# A helical minibinder against a Rickettsiella response regulator

The binder covers a surface formed by a helix and neighbouring loops of a response regulator from Rickettsiella. The helix presents a ridge of isoleucine and valine side chains, a loop beside it carries a proline, and lysines stand around the edges. The binder, 63 residues long, lays its first and second helices across this patch.

Target sequence: MTSIKLLVVEDTAIARKIIQVTLAPLGYSIDMTVDGKEAIKLFTENSYDFVFMDLGLPDMNGIEVTKKLRKLEKERGSSIIPIVALTAHHTEEDKDRGLAVGMQEFILKPLSKEVAQATINKYVNKE

Starting binder sequence: NEEEENEEIFRSLILLIKEAETKKEVEKAIELFIEFVEEEGGLFTEDQKKEIIKAFKEALKQQ

All structures and outcomes here are computed, not measured, with each effect coming from a comparison of predicted interfaces. Every variant makes one swap in the template, meaning the best design so far, and is judged against it.

## The second helix and the target's ridge

The first swap is phenylalanine 36 to isoleucine, in the binder's second helix. This variant should bind the target more tightly than the starting design, according to the prediction. Phe36 rests against target Ile14, while Ile36 reaches Ile18 as well. A compact, branched side chain probably fits these isoleucines better than a flat ring does.

The surrounding interface shifts too. Binder Glu25 and Glu39 gain salt bridges to target Lys113 and Lys17, respectively, and binder Glu40 meets target Ile14. Meanwhile, binder Ile9, Leu13 and Lys28 lose their respective contacts with target Ala15, Ile18 and Val21. The Ile36 variant becomes the template.

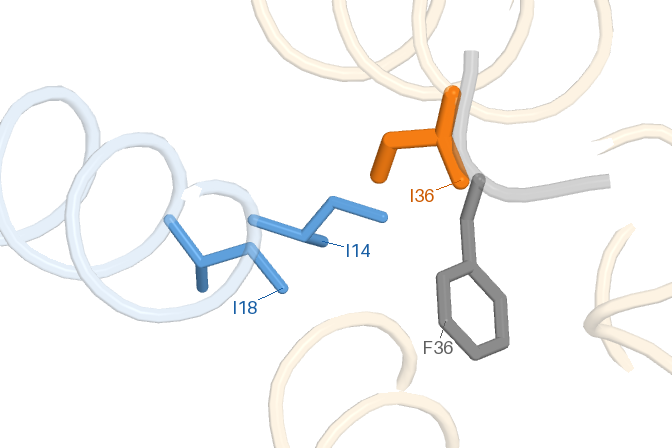
Phenylalanine 36 to isoleucine, with the old side chain in gray, the new one in orange, and target Ile14 and Ile18 in blue. Each close-up shows one of several predicted models, with close polar atoms joined by dashes; the text counts only contacts that most of the models share.

At the same position, swapping isoleucine 36 to tyrosine leaves the design a weaker predicted binder. Like phenylalanine, Tyr36 touches target Ile14 but misses Ile18, which supports the idea that a ring fits less well here. Some packing is gained elsewhere, but binder Glu25 loses its salt bridge to target Lys113, and binder Glu19 loses its hydrogen bond to the backbone of target Glu114. The template keeps Ile36.

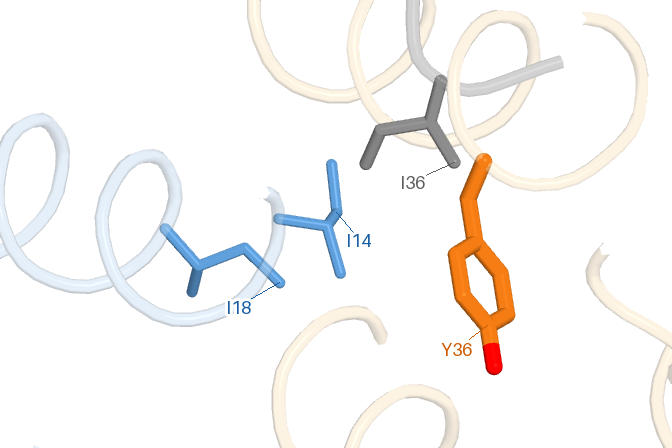
Isoleucine 36 to tyrosine, beside target Ile14 and Ile18.

Near the start of the second helix comes glutamate 25 to methionine. So here's the deal with this variant: it is predicted to bind worse. Glu25 lies against target Pro25 and pairs with target Lys113. Methionine keeps the proline contact but has no charge to offer the lysine, and binder Ile36 also slips off target Ile18. Either loss could contribute, and Glu25 stays.

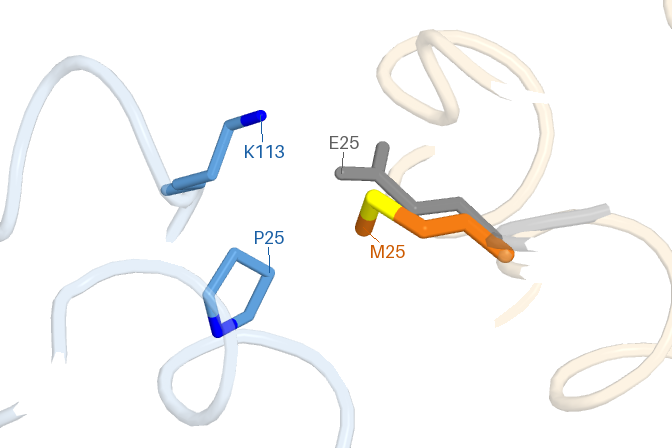
Glutamate 25 to methionine, with target Pro25 and Lys113.

## The first helix and the target's loops

The thing to know about leucine 15 to tryptophan, in the first helix, is that it greatly weakens the modelled interaction. Either side chain sits against target Pro110 and Ser112, and the contact that disappears is elsewhere, between binder Ile36 and target Ile18. The bulky indole may nudge the binder out of its seat, although the contacts alone do not explain so large an effect. Leu15 is retained.

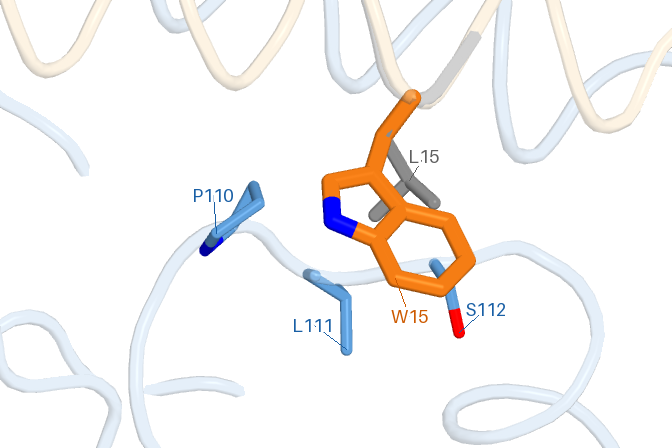
Leucine 15 to tryptophan, alongside target Pro110, Leu111 and Ser112.

Glutamate 5 to lysine reverses a charge near the binder's amino terminus. For this variant, the computed strength of binding persists at about the template's level. Glu5 only grazes target Thr12, whereas Lys5 forms a salt bridge with target Asp11. An ion pair at the edge of an interface competes with water, which may be why this one brings no clear gain. The template keeps Glu5.

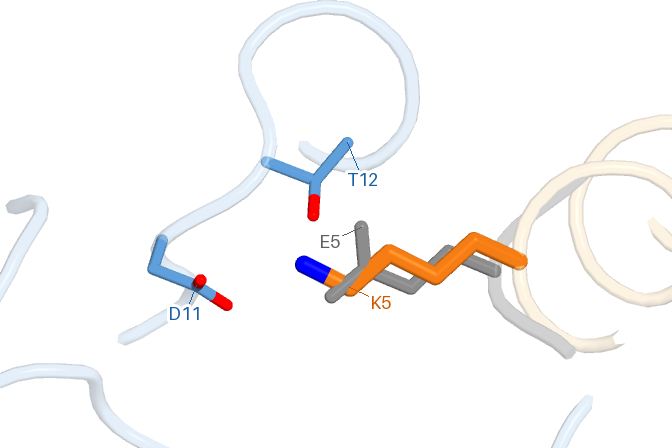
Glutamate 5 to lysine, near target Asp11 and Thr12.

## Around target Ile14

Glutamate 40 to methionine alters the loop after the binder's second helix. In summary, the prediction is a setback. Met40 leans on target Ile14 just as Glu40 does, so the more hydrophobic side chain finds no new partner. Binder Ile36 also loses touch with target Ile18, a possible source of the decline. The swap is dropped.

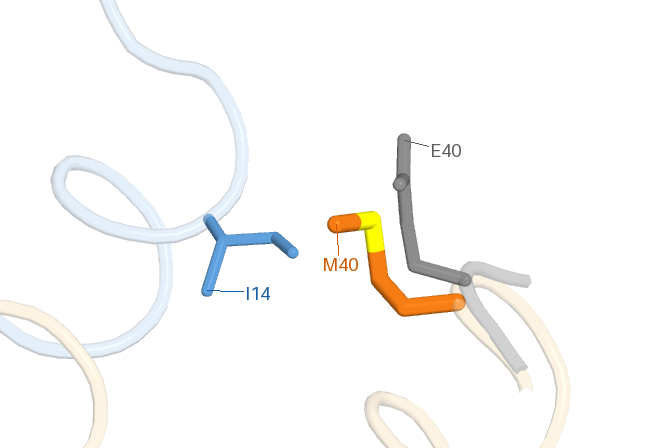
Glutamate 40 to methionine, next to target Ile14.

Back in the second helix, the isoleucine 36 to arginine variant is expected to bind far less tightly than the template. Arg36 reaches target Ile14 but not Ile18, and placing a charge against this nonpolar ridge is likely to be costly. Despite some new packing elsewhere, binder Glu39 loses its salt bridge to target Lys17, and binder Glu19 its hydrogen bond to the backbone of target Glu114. Ile36 stays.

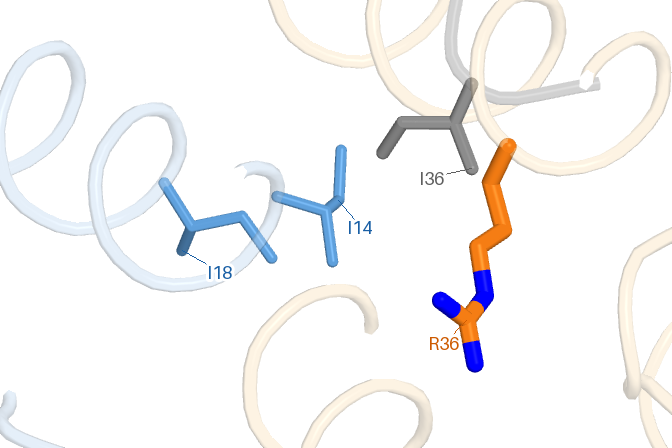
Isoleucine 36 to arginine, with target Ile14 and Ile18.

## Around target Lys109 and Pro110

In the first helix, swapping glutamate 8 to leucine leaves the design a stronger predicted binder. Glu8 lies along target Lys109 and forms a salt bridge with it, but also sits close to the like charge of target Glu10. Leu8 gives up the bridge, keeps the packing against Lys109 and extends it to target Pro110.

Relief of repulsion and added nonpolar contact probably outweigh the lost ion pair, though this swap cannot separate their effects. A salt bridge has to be judged together with the other charges around it. The template now carries Leu8 and Ile36.

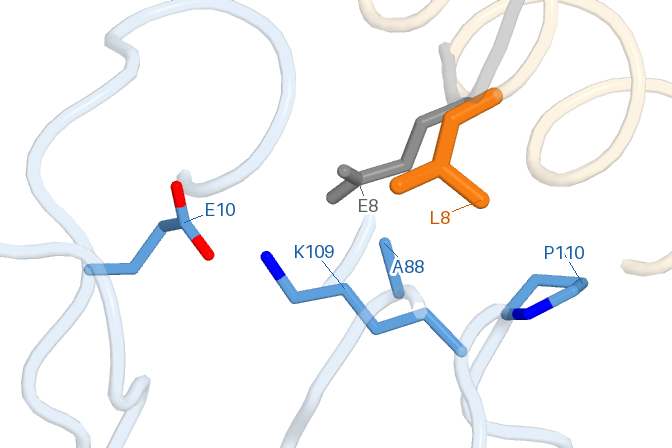
Glutamate 8 to leucine, among target Glu10, Ala88, Lys109 and Pro110.

## The second helix and its flanking loops

Threonine 22 to serine trims a methyl group from the loop between the binder's first and second helices. Here's the deal with this one: it binds about the same in the prediction. Neither residue makes a lasting contact with the target, so the methyl group seems to matter little to the interface. Thr22 remains.

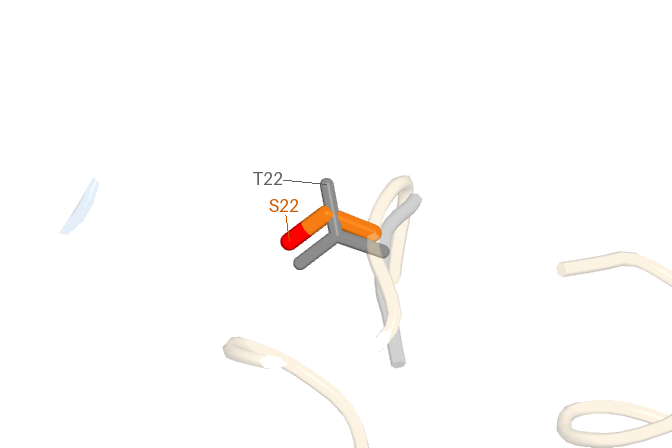
Threonine 22 to serine, with no target residue close enough to be drawn.

The thing to know about alanine 29 to methionine, in the second helix, is that it weakens the predicted interaction. Ala29 has no stable contact with the target, and the longer Met29 merely brushes target Val21. At the same time, binder Glu25 loses its salt bridge to target Lys113, so the extra bulk may disturb a neighbour while adding little itself. The template keeps Ala29.

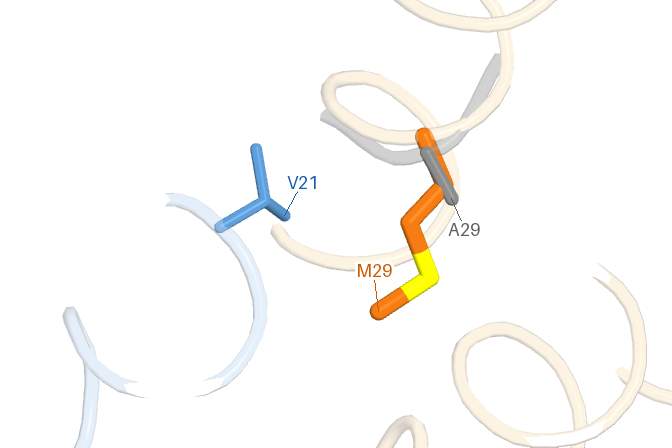
Alanine 29 to methionine, near target Val21.

For glutamate 40 to tyrosine, in the loop after the second helix, the modelled strength of binding holds roughly steady. Tyr40 takes over the contact with target Ile14, while the salt bridge from binder Glu39 to target Lys17 disappears. Unlike methionine here, tyrosine leaves binder Ile36 in touch with target Ile18, which may explain why it is tolerated. Glu40 stays in the template.

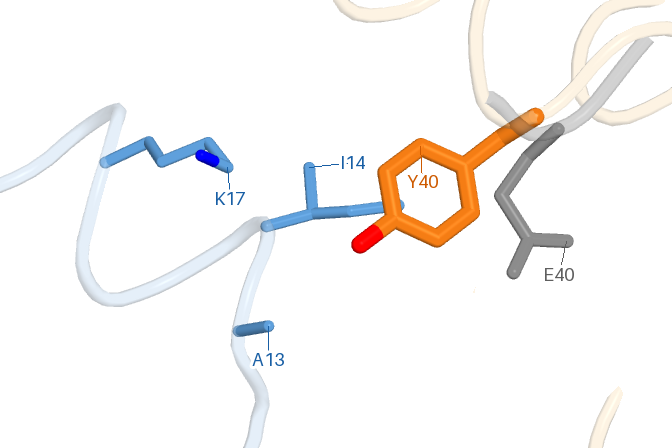
Glutamate 40 to tyrosine, with target Ala13, Ile14 and Lys17.

Glutamate 21 to aspartate shortens an acidic side chain in the loop between the helices. The computed result, in short, is a neutral change. Asp21 makes the same salt bridge to target Lys113 as Glu21, suggesting that either length can deliver the charge. The swap is not carried forward.

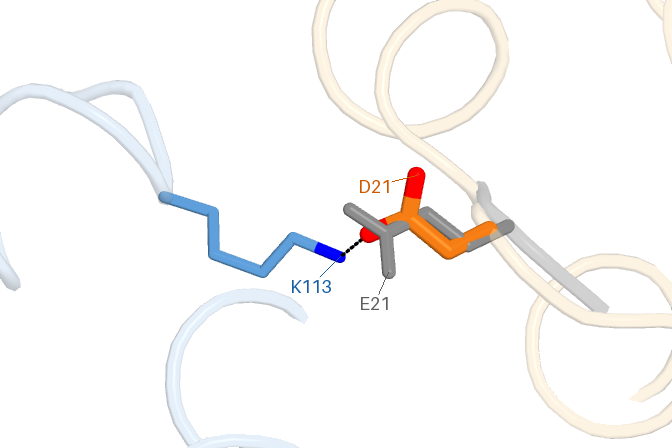
Glutamate 21 to aspartate, beside target Lys113.

In the middle of the second helix, the leucine 32 to phenylalanine variant is expected to bind much less tightly than the template. Leu32 nestles among target Lys17, Ile18 and Val21, and Phe32 loses the valine. Target Lys17 also loses its packing with binder Glu35 and its salt bridge with binder Glu39. The rigid ring seems to be a poor match for the space that leucine fills, and Leu32 is kept.

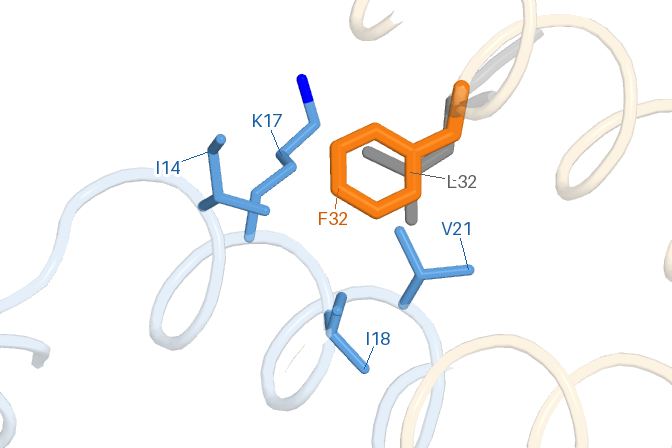
Leucine 32 to phenylalanine, with target Ile14, Lys17, Ile18 and Val21.

Just after the first helix, swapping alanine 20 to methionine leaves a weaker binder in the prediction. Neither side chain holds a steady contact with the target, but the salt bridge from binder Glu25 to target Lys113 is lost. The effect is probably indirect, perhaps through a change in how the loop sits. Ala20 remains.

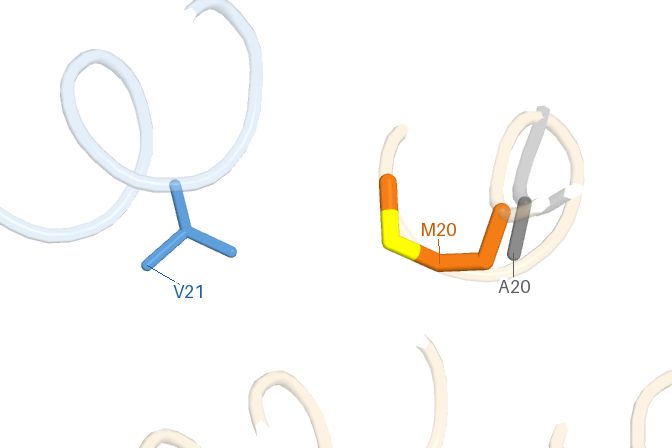
Alanine 20 to methionine, shown with target Val21.

## The binding faces of both helices

Leucine 15 to valine puts a smaller side chain on the first helix. The deal here is that predicted binding stays about the same. Val15 keeps the contact with target Ser112 but no longer reaches Pro110. Taken with the tryptophan variant, this suggests that the position tolerates a little less volume far more easily than a lot more. The template keeps Leu15.

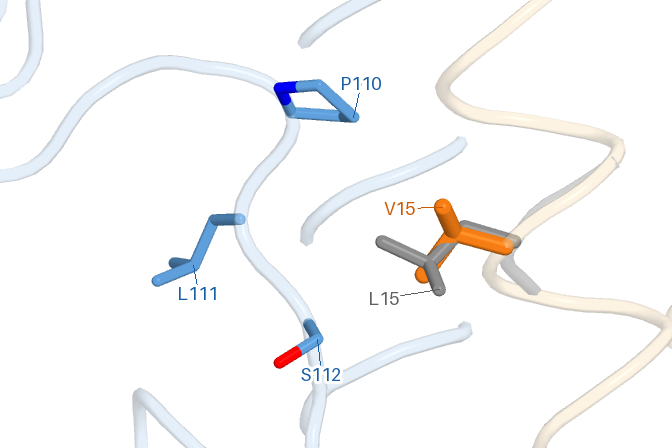
Leucine 15 to valine, alongside target Pro110, Leu111 and Ser112.

What to know about glutamate 35 to glutamine, in the second helix, is that it leaves the modelled interaction essentially alone. Gln35 still lies against target Lys17, but the neutral amide cannot keep the salt bridge. Binder Glu39 also pairs with that lysine, which may make the charge at position 35 dispensable. Glu35 is retained.

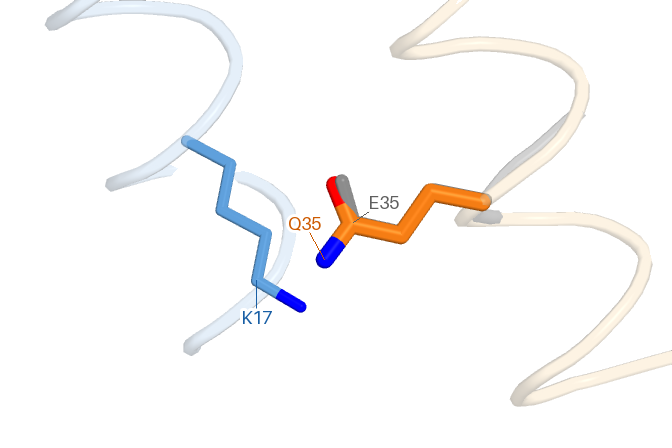
Glutamate 35 to glutamine, next to target Lys17.

For leucine 32 to proline, also in the second helix, the predicted strength of binding shrinks sharply. Pro32 still touches target Lys17, Ile18 and Val21, so its own contacts do not explain the drop. Proline lacks the backbone amide hydrogen that a helix uses for hydrogen bonding, and it probably strains this one. Consistent with a wider disturbance, binder Arg11 leaves target Pro110, and binder Glu39 loses its bridge to target Lys17. Leu32 stays.

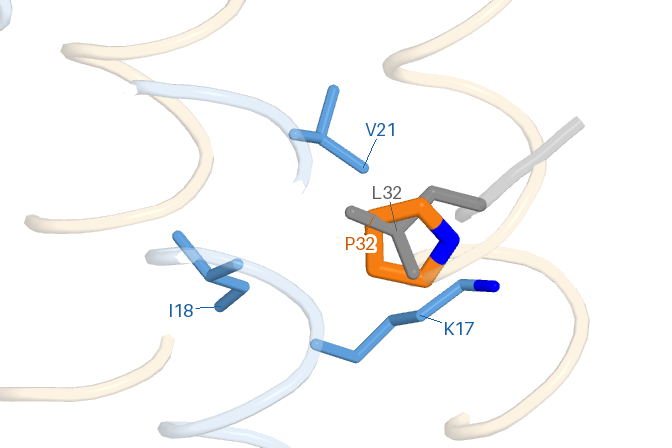
Leucine 32 to proline, with target Lys17, Ile18 and Val21.

## The whole interface

The best design overall combines phenylalanine 36 to isoleucine with glutamate 8 to leucine. It is predicted to bind far better than the starting design, and its interface is modelled with confidence.

Final binder sequence: NEEEENELIFRSLILLIKEAETKKEVEKAIELFIEIVEEEGGLFTEDQKKEIIKAFKEALKQQ

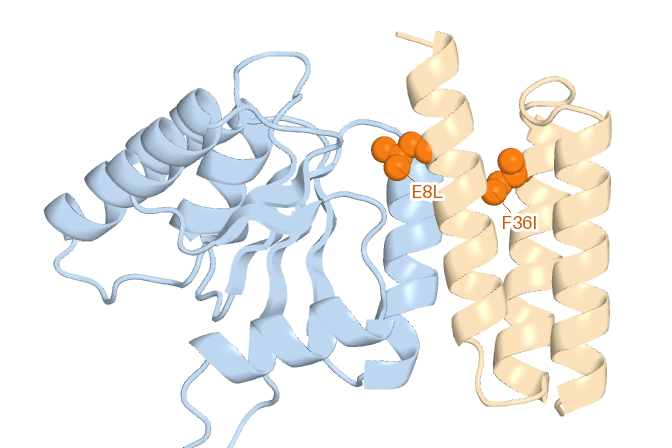
The final complex, with the target in pale blue, the binder in pale orange, and the changed side chains, Leu8 and Ile36, as orange spheres.

The predictions favor medium-sized aliphatic side chains at the heart of this interface. On the binder's second helix, Leu32 and Ile36 cover the target's ridge of Ile14, Ile18 and Val21. On the first helix, Leu8 lies against target Lys109 and Pro110, and either leucine or valine serves at position 15, beside target Ser112.

Around that core, they favor acidic residues facing target Lys113: glutamate at binder position 25, and glutamate or aspartate at 21. Charge appears less important at binder position 5, which accepts lysine, and at 35, which accepts glutamine.

The predictions disfavor aromatic rings or arginine at binder position 36, phenylalanine or proline at 32, tryptophan at 15, and glutamate at 8, next to target Glu10. They also disfavor methionine in place of the binder's Ala20, Glu25, Ala29 or Glu40. On this surface, they reward a hydrophobic side chain when its shape fits, and give nothing for bulk alone.